# Reading a minibinder's interface, mutation by mutation

The binder covered a patch of a helix-turn-helix protein domain from Gaiella occulta, where an exposed hydrophobic helix face met loops offering aromatic rings and backbone groups. All structures and effects on binding described here came from a model's assessment of the interface, and none was measured.

Target sequence: MCDNGLTMAEAARESGDEKLARLFAEFEGHVISPGGAAHLLGLSRKTIYTLCKRGELRAFRSDENADKYTPRWVYIPIVDIRDYAVKVGRPIADIEKWLGSSG

Starting binder, 72 residues: SMPEMEAIMKRLMSLMVSKDPKAHLKEMERLLKRLRRLVKAEPDAGPYANRADIVEDFIRRLKKGQVSFNAQ

In silico complex, binder last:
């Protein structure tokens, strides 16, 4: 169960560091930046952001209160990249290598 | 080797989600250094290079000290 360590109110106040660690562990480290997603799909970074906005790719972000002194992050689960590549008929071999399936 | 990189990554993930990751900073930094050396020596280690980058970002954020105010 993914949320056993926090109440809903505490989850709403979760720091960006705590969120990043949970995201990383949940996907077994299989997340990547928008730039990396662009590389894996052979698309522009702009297109990756459009896909995230449409919900084709999940974008997890640090998106805390507007503290401009805290660097923000954005990560996309690599499984979403693989699923999108399958949907649109792009090669998946390299993406599956990144997921660690059989090497 | 790949089995060693996987073992390092499992340990890093465990430390990252631990109760107090800051208490393990020295161990995480040592593990990250070892992982980076193994990745450099292994032509097919791109996935571990990516994961190492994320771990490094996490460690950097922990070390800034100011991120501790994120608890409140």

The binder engaged through helices 1 and 3. Its Met9, Met13, Met16, Arg51, Ile54 and Val55 surrounded target Phe24, while the two ends of helix 3 reached target Trp98 and Trp73. Each variant was made from and compared with the current lead, the best design up to that point.

## 1. Val55Asn

Val55Asn was predicted to be very harmful. In helix 3, the valine had rested against target Phe24, and with asparagine the model found no reliable binding arrangement. A polar amide probably made a poor partner for that ring.

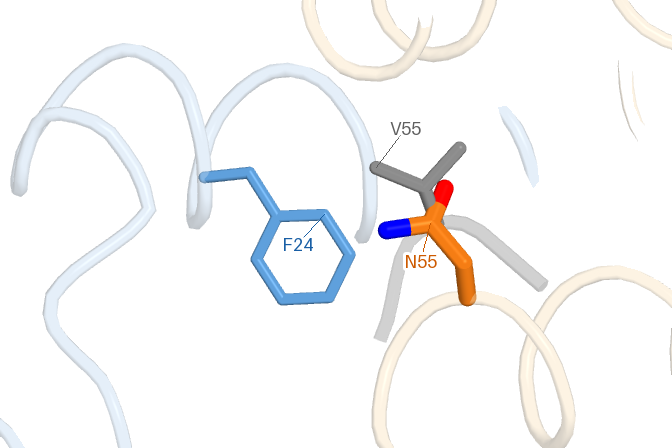
Val55Asn beside target Phe24, with the old side chain gray, the new one orange and the target residue blue. Only one of the repeated predictions is pictured each time, with dashes for its possible hydrogen bonds; the description keeps to bonds found in a majority of the models.

## 2. Met9Lys and Gln72Tyr

Met9Lys with Gln72Tyr scored far below the current lead, leaving the binder's placement uncertain. Met9, in helix 1, had touched target Phe24, whereas the binder's terminal Gln72 had no stable partner. Charge beside the ring was the likelier culprit, though neither mutation was tested alone.

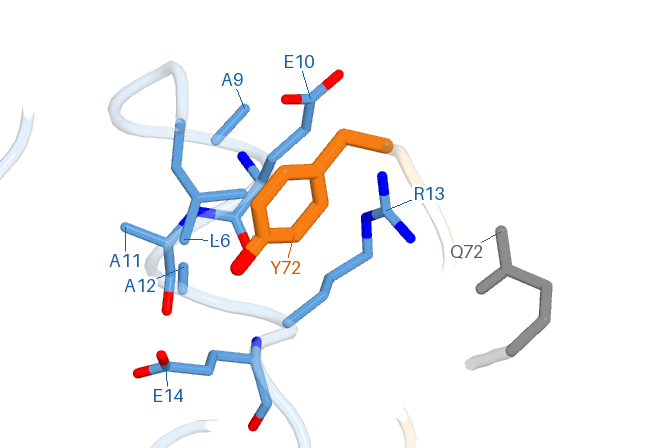
Gln72Tyr, overlaid on the earlier pose, near target Leu6, Glu10, Arg13 and Glu14.

## 3. Arg51Thr and Arg61Met

Arg51Thr and Arg61Met, both in helix 3, brought a predicted loss. Arg51 had lain against target Phe24 and Gly29, but threonine only grazed Phe24. Met61 kept target Trp73 and reached Gly16, Asp17 and Arg72, yet lacked arginine's hydrogen bond to the Pro71 backbone.

The binder also shifted. Its Met9 and Val55 left target Phe24, which new contacts with target Leu20 and Tyr75 apparently did not offset.

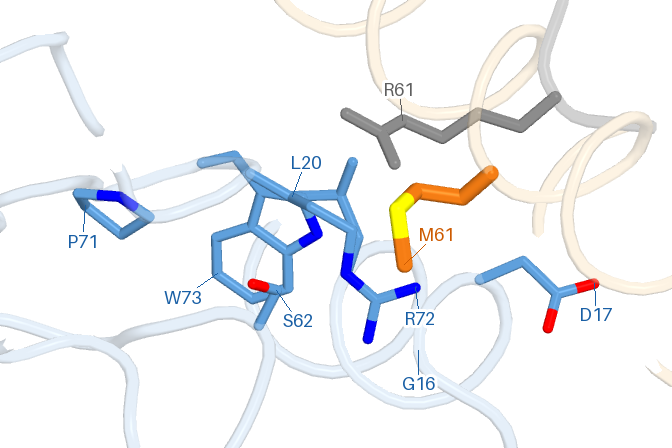
Arg61Met among target Gly16, Asp17, Pro71, Arg72 and Trp73.

## 4. Ile54Trp and Lys64Glu

Together, Ile54Trp and Lys64Glu in helix 3 were predicted to weaken binding sharply, and no dependable complex emerged. Ile54 had fitted among target Phe24, Val31 and Tyr75, while Lys64 only brushed target Tyr69 and Pro71. Tryptophan may have been too bulky, although the charge reversal could also have mattered.

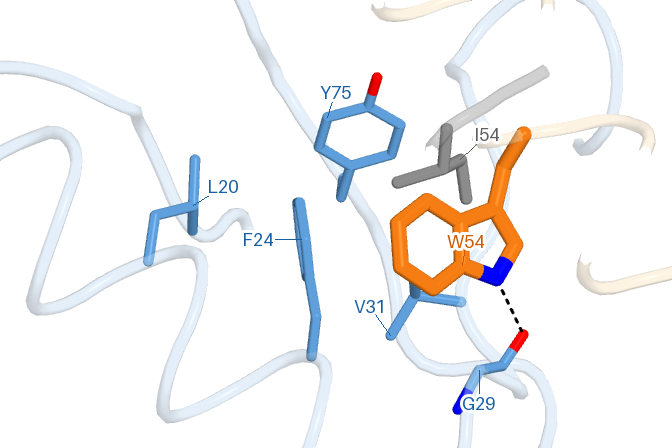
Ile54Trp with target Leu20, Phe24, Val31 and Tyr75.

## 5. Asn50Phe

Asn50Phe produced a large predicted loss, with no trustworthy placement. From helix 3, the asparagine had hydrogen-bonded to the backbone of target Val31 and touched Ile32 and Trp98. A phenyl ring cannot make that bond, so this site seemed to need a polar group despite its hydrophobic surroundings.

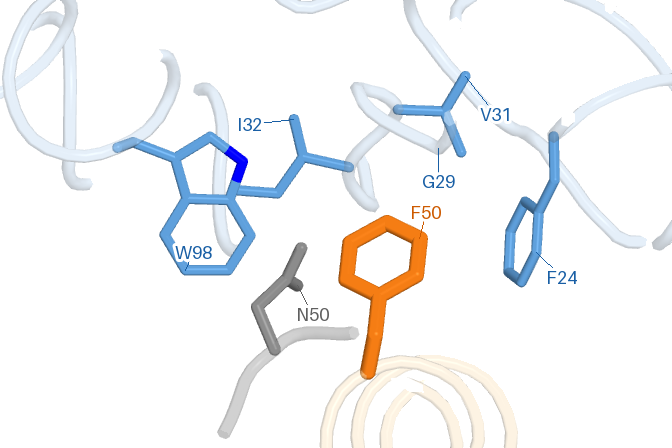
Asn50Phe near target Val31, Ile32 and Trp98.

## 6. Pro47Leu and Asn70Glu

The variant carrying Pro47Leu and Asn70Glu scored far below the current lead and could not be positioned reliably. Pro47, early in helix 3, had leaned on target Trp98; the binder's loop residue Asn70 had no lasting contact. Proline often stacks well on aromatic rings, and leucine may have spoiled that fit, but the pair's effects were not separated.

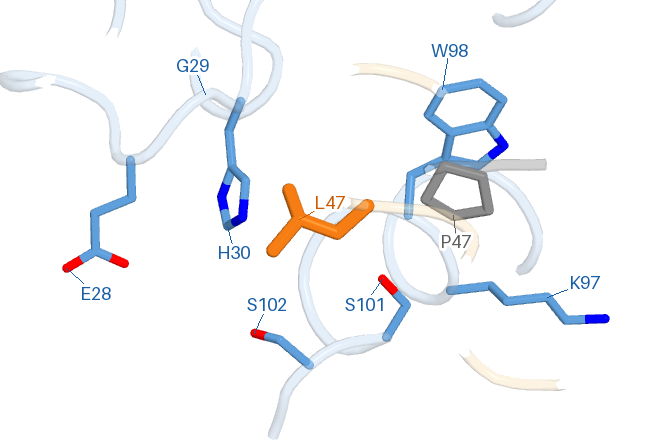
Pro47Leu near target His30, Lys97 and Trp98.

## 7. Val67Ile and Gln72Pro

Val67Ile and Gln72Pro, in the binder's tail, were predicted to be strongly harmful and left the complex uncertain. Val67 had merely skimmed target Asp17, and Gln72 had no regular partner. Such sparse contacts did not explain the result.

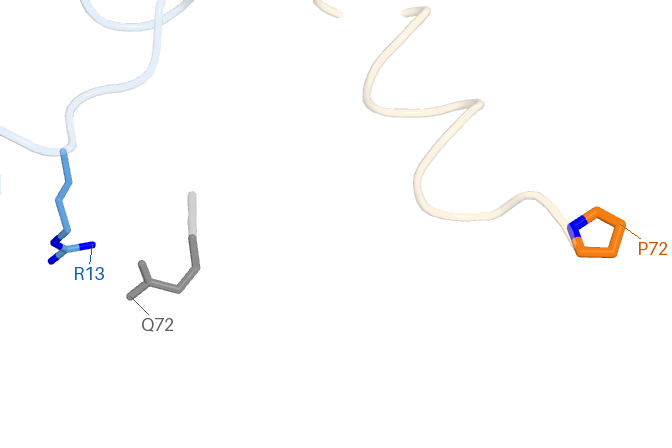
Gln72Pro, superimposed on the earlier pose, with target Arg13.

## 8. Met13Gln and Val17Asn

Combining Met13Gln and Val17Asn in helix 1 gave a steep predicted loss and no convincing binding mode. Met13 had covered target Phe24 and Glu28, and Val17 had covered target Ala21. Two amides presumably made this face too polar for the target helix.

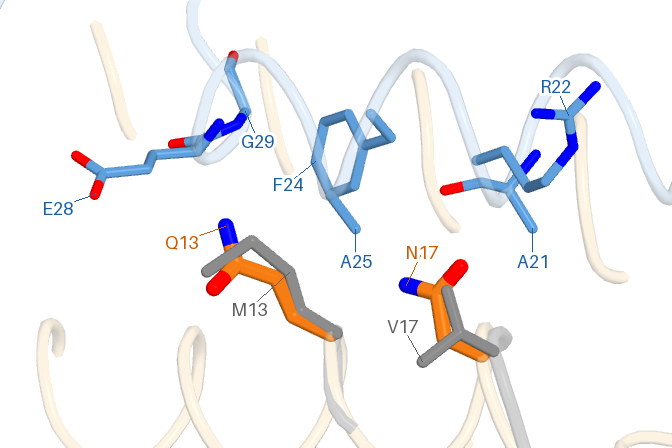
Met13Gln and Val17Asn, laid over the earlier pose, with target Ala21, Phe24, Ala25 and Glu28.

## 9. Pro47Lys and Ile54Met

Pro47Lys plus Ile54Met was predicted to weaken binding greatly, and the model lost confidence in the arrangement. The pair removed both the proline against target Trp98 and the branched side chain among target Phe24, Val31 and Tyr75. Methionine is also hydrophobic, so shape may have mattered, but the lysine alone could have been responsible.

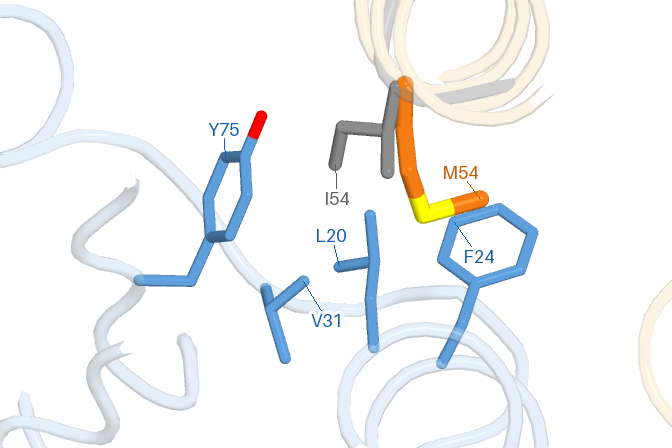
Ile54Met, overlaid on the earlier pose, among target Leu20, Phe24, Val31 and Tyr75.

## 10. Arg61Lys

Arg61Lys scored far below the current lead, with no reliable complex. The arginine had hydrogen-bonded to the backbone of target Pro71 and rested on Pro71 and Trp73. Since lysine kept the charge, arginine's longer reach and flat guanidinium group were probably what counted.

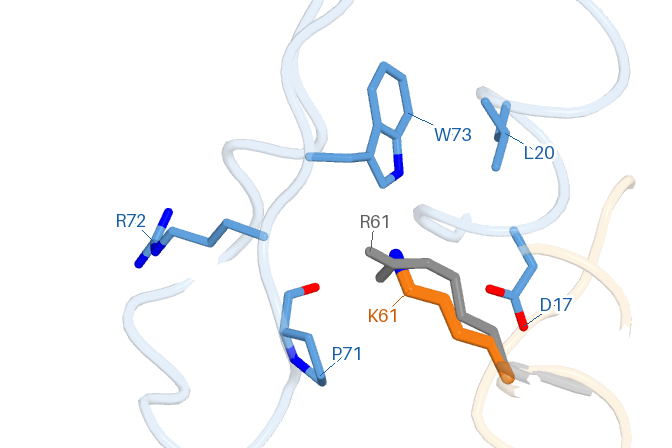
Arg61Lys, superimposed on the earlier pose, near target Asp17, Pro71 and Trp73.

## 11. Asp57Gln and Asn70Tyr

Asp57Gln with Asn70Tyr delivered a predicted gain, and both entered the current lead. In helix 3, Asp57 had scarcely reached target Leu20 and Tyr75. The longer, neutral glutamine hydrogen-bonded to target Tyr75 and the Arg72 backbone, and lay against Trp73. Binder position 70 still had no stable contact, making glutamine the more plausible, though unproven, cause.

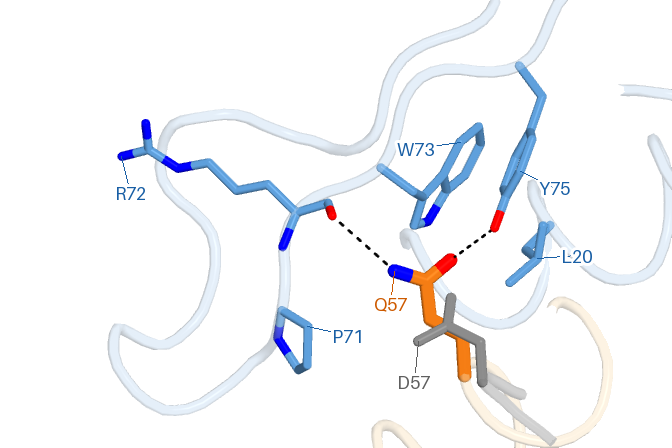
Asp57Gln with target Arg72, Trp73 and Tyr75.

## 12. Leu62His

Leu62His was predicted to be harmless but offered no clear gain, so it was not kept. Histidine, in helix 3, made fuller contact with target Asp17 than leucine had, and binder Arg61 gained a hydrogen bond to the target Arg13 backbone. Added contacts did not guarantee an improvement.

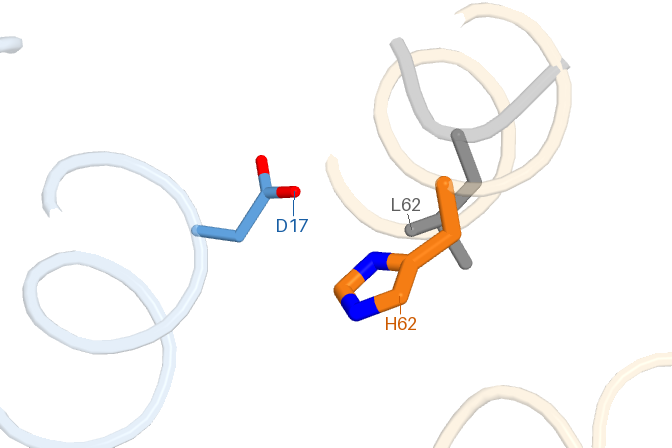
Leu62His beside target Asp17.

## 13. Gln57Glu and Lys64Leu

Gln57Glu and Lys64Leu were jointly predicted to be harmful. Glutamate lost the hydrogen bonds to target Arg72 and Tyr75, along with the Trp73 contact. Binder position 64 traded target Tyr69 for Thr70, while binder Tyr48 and Arg51 gained bonds to target Ser101. Like aspartate, glutamate lacks an amide hydrogen to donate, which suggested that length alone was insufficient, although Lys64Leu may have contributed.

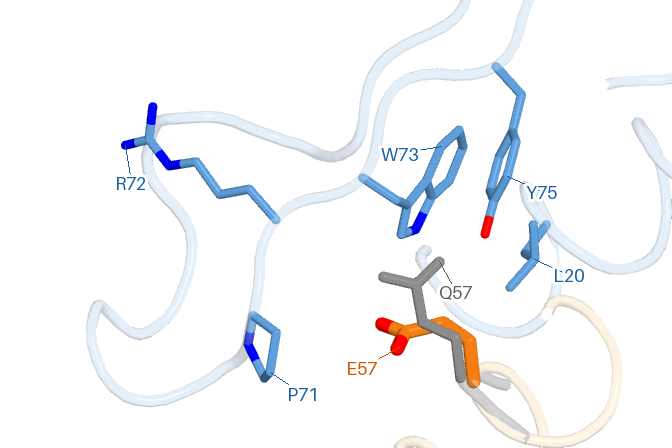
Gln57Glu near target Leu20, Pro71, Arg72, Trp73 and Tyr75.

## 14. Ile54Glu

With Ile54Glu came a severe predicted loss and no credible binding mode. Isoleucine had filled the space among target Phe24, Val31 and Tyr75. Burying a carboxylate there would probably cost it its surrounding water with little in return.

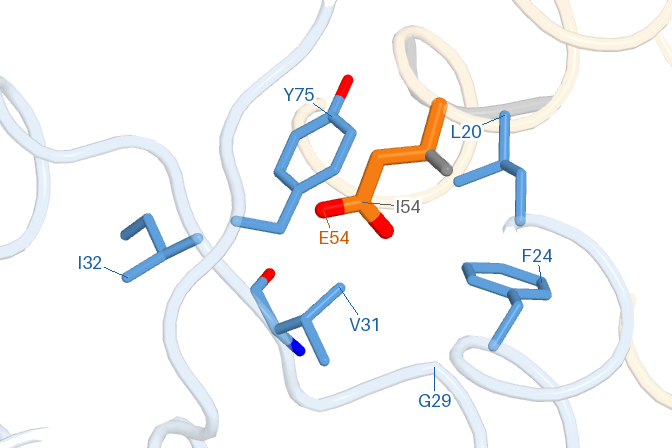
Ile54Glu, laid over the earlier pose, among target Phe24, Val31 and Tyr75.

## 15. Val39Ile

Val39Ile was predicted to be helpful and joined the current lead. Neither side chain at this helix 2 position made lasting contact with the target, so the interface offered no explanation. The extra carbon may have improved packing within the binder.

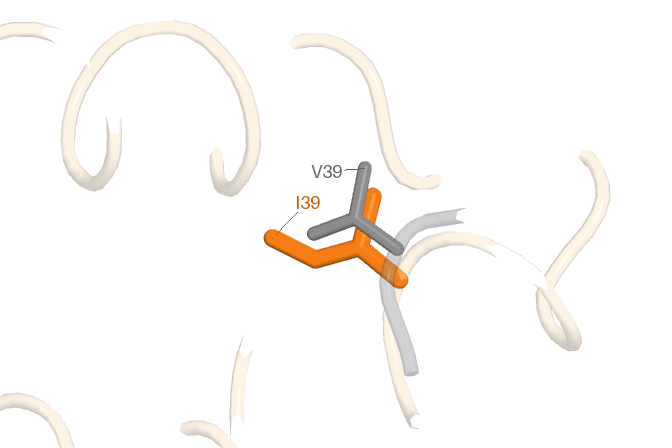
Val39Ile, with no target residue near enough to draw.

## 16. Glu42Asp

Glu42Asp scored about level with the current lead and was not carried forward. This loop position had no steady target partner with either acid. Elsewhere, binder Arg51 gained a hydrogen bond to the target Glu28 backbone and a contact with His30, without evident benefit.

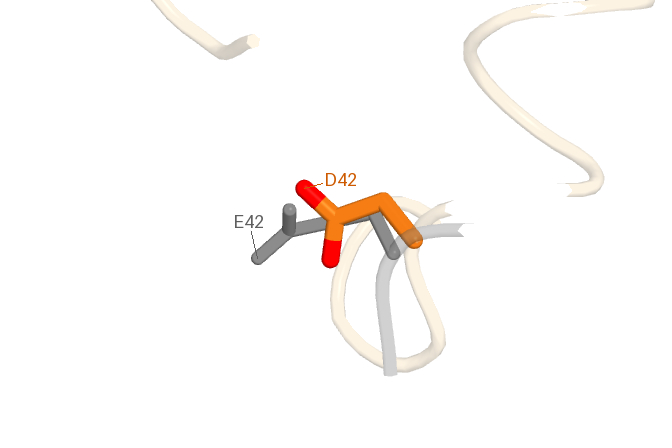
Glu42Asp, with no target residue within drawing range.

## 17. Met9Ile

Met9Ile was predicted to strengthen binding and was retained. Isoleucine met target Phe24 as methionine had, perhaps with a firmer fit from its less flexible side chain. Binder Arg51 again engaged target Glu28 and His30, but the same contacts had brought no gain with Glu42Asp, making them a doubtful explanation.

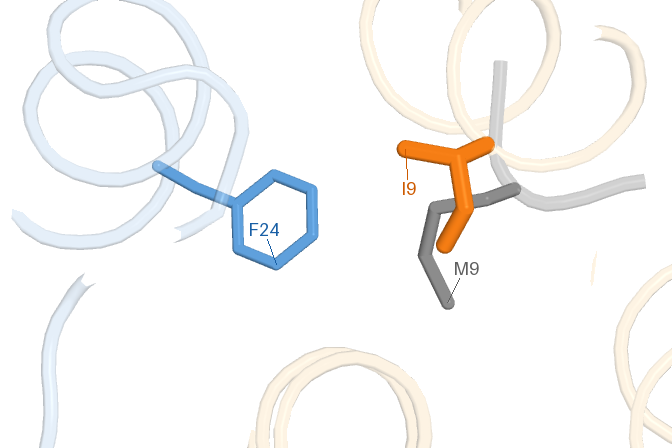
Met9Ile beside target Phe24.

## 18. Arg61Lys

Arg61Lys, now made in the updated design, scored below the current lead. Here the arginine had bonded to the backbones of target Arg13 and Pro71, formed a salt bridge with Asp17 and touched Trp73. Lysine kept the salt bridge and met target Thr70, but lost both backbone bonds and Trp73. Other binder residues gained contact with target Leu20, while binder Met13 left target Glu28 and Lys64 left target Pro71. Again, charge alone seemed insufficient.

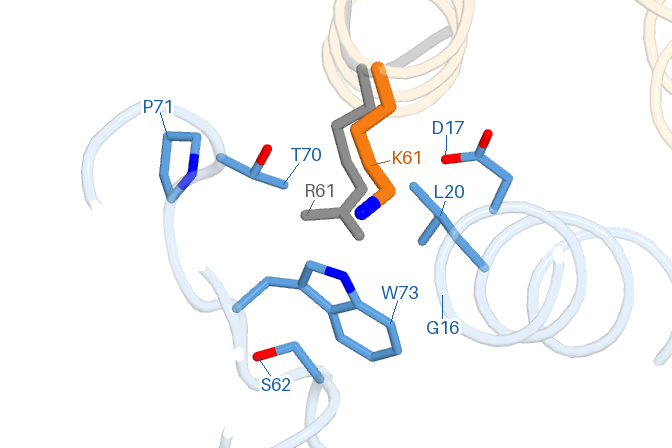
Arg61Lys with target Asp17, Thr70, Pro71 and Trp73.

## The resulting design

The best design was variant 17, carrying Met9Ile, Val39Ile, Asp57Gln and Asn70Tyr. It scored far above the start and had a confidently predicted interface.

Final sequence: SMPEMEAIIKRLMSLMVSKDPKAHLKEMERLLKRLRRLIKAEPDAGPYANRADIVEQFIRRLKKGQVSFYAQ

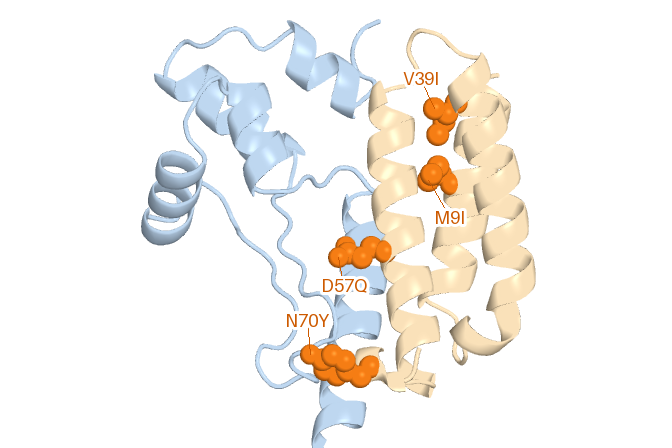
The final complex, with the target pale blue, the binder pale orange and side chains that differ from the start as orange spheres.

## What this target wants from a binder

The predictions favored a hydrophobic cover over target Ala21 and Phe24, supplied by binder Ile9, Met13, Met16, Val17, Ile54, Val55 and Phe58, although Met16 and Phe58 were never varied. Isoleucine was preferred at binder positions 9 and 54, and Pro47 stayed against target Trp98.

Around that center, they favored hydrogen-bond donors, often paired with the target's backbone. Binder Asn50 bonded to target Val31, Arg51 to target Glu28, and Arg61 to target Arg13 and Pro71, with a salt bridge to Asp17. At binder position 57, neutral glutamine reaching target Trp73 and Tyr75 appeared preferable to either acid. Away from the interface, isoleucine was favored over valine at binder position 39.

The predictions argued against polar or charged side chains in the hydrophobic cover, phenylalanine at binder position 50, and lysine in place of Arg61. Less certainly, because those mutations came in pairs, they also argued against extra bulk at binder position 54 and against replacing Pro47 or Arg51.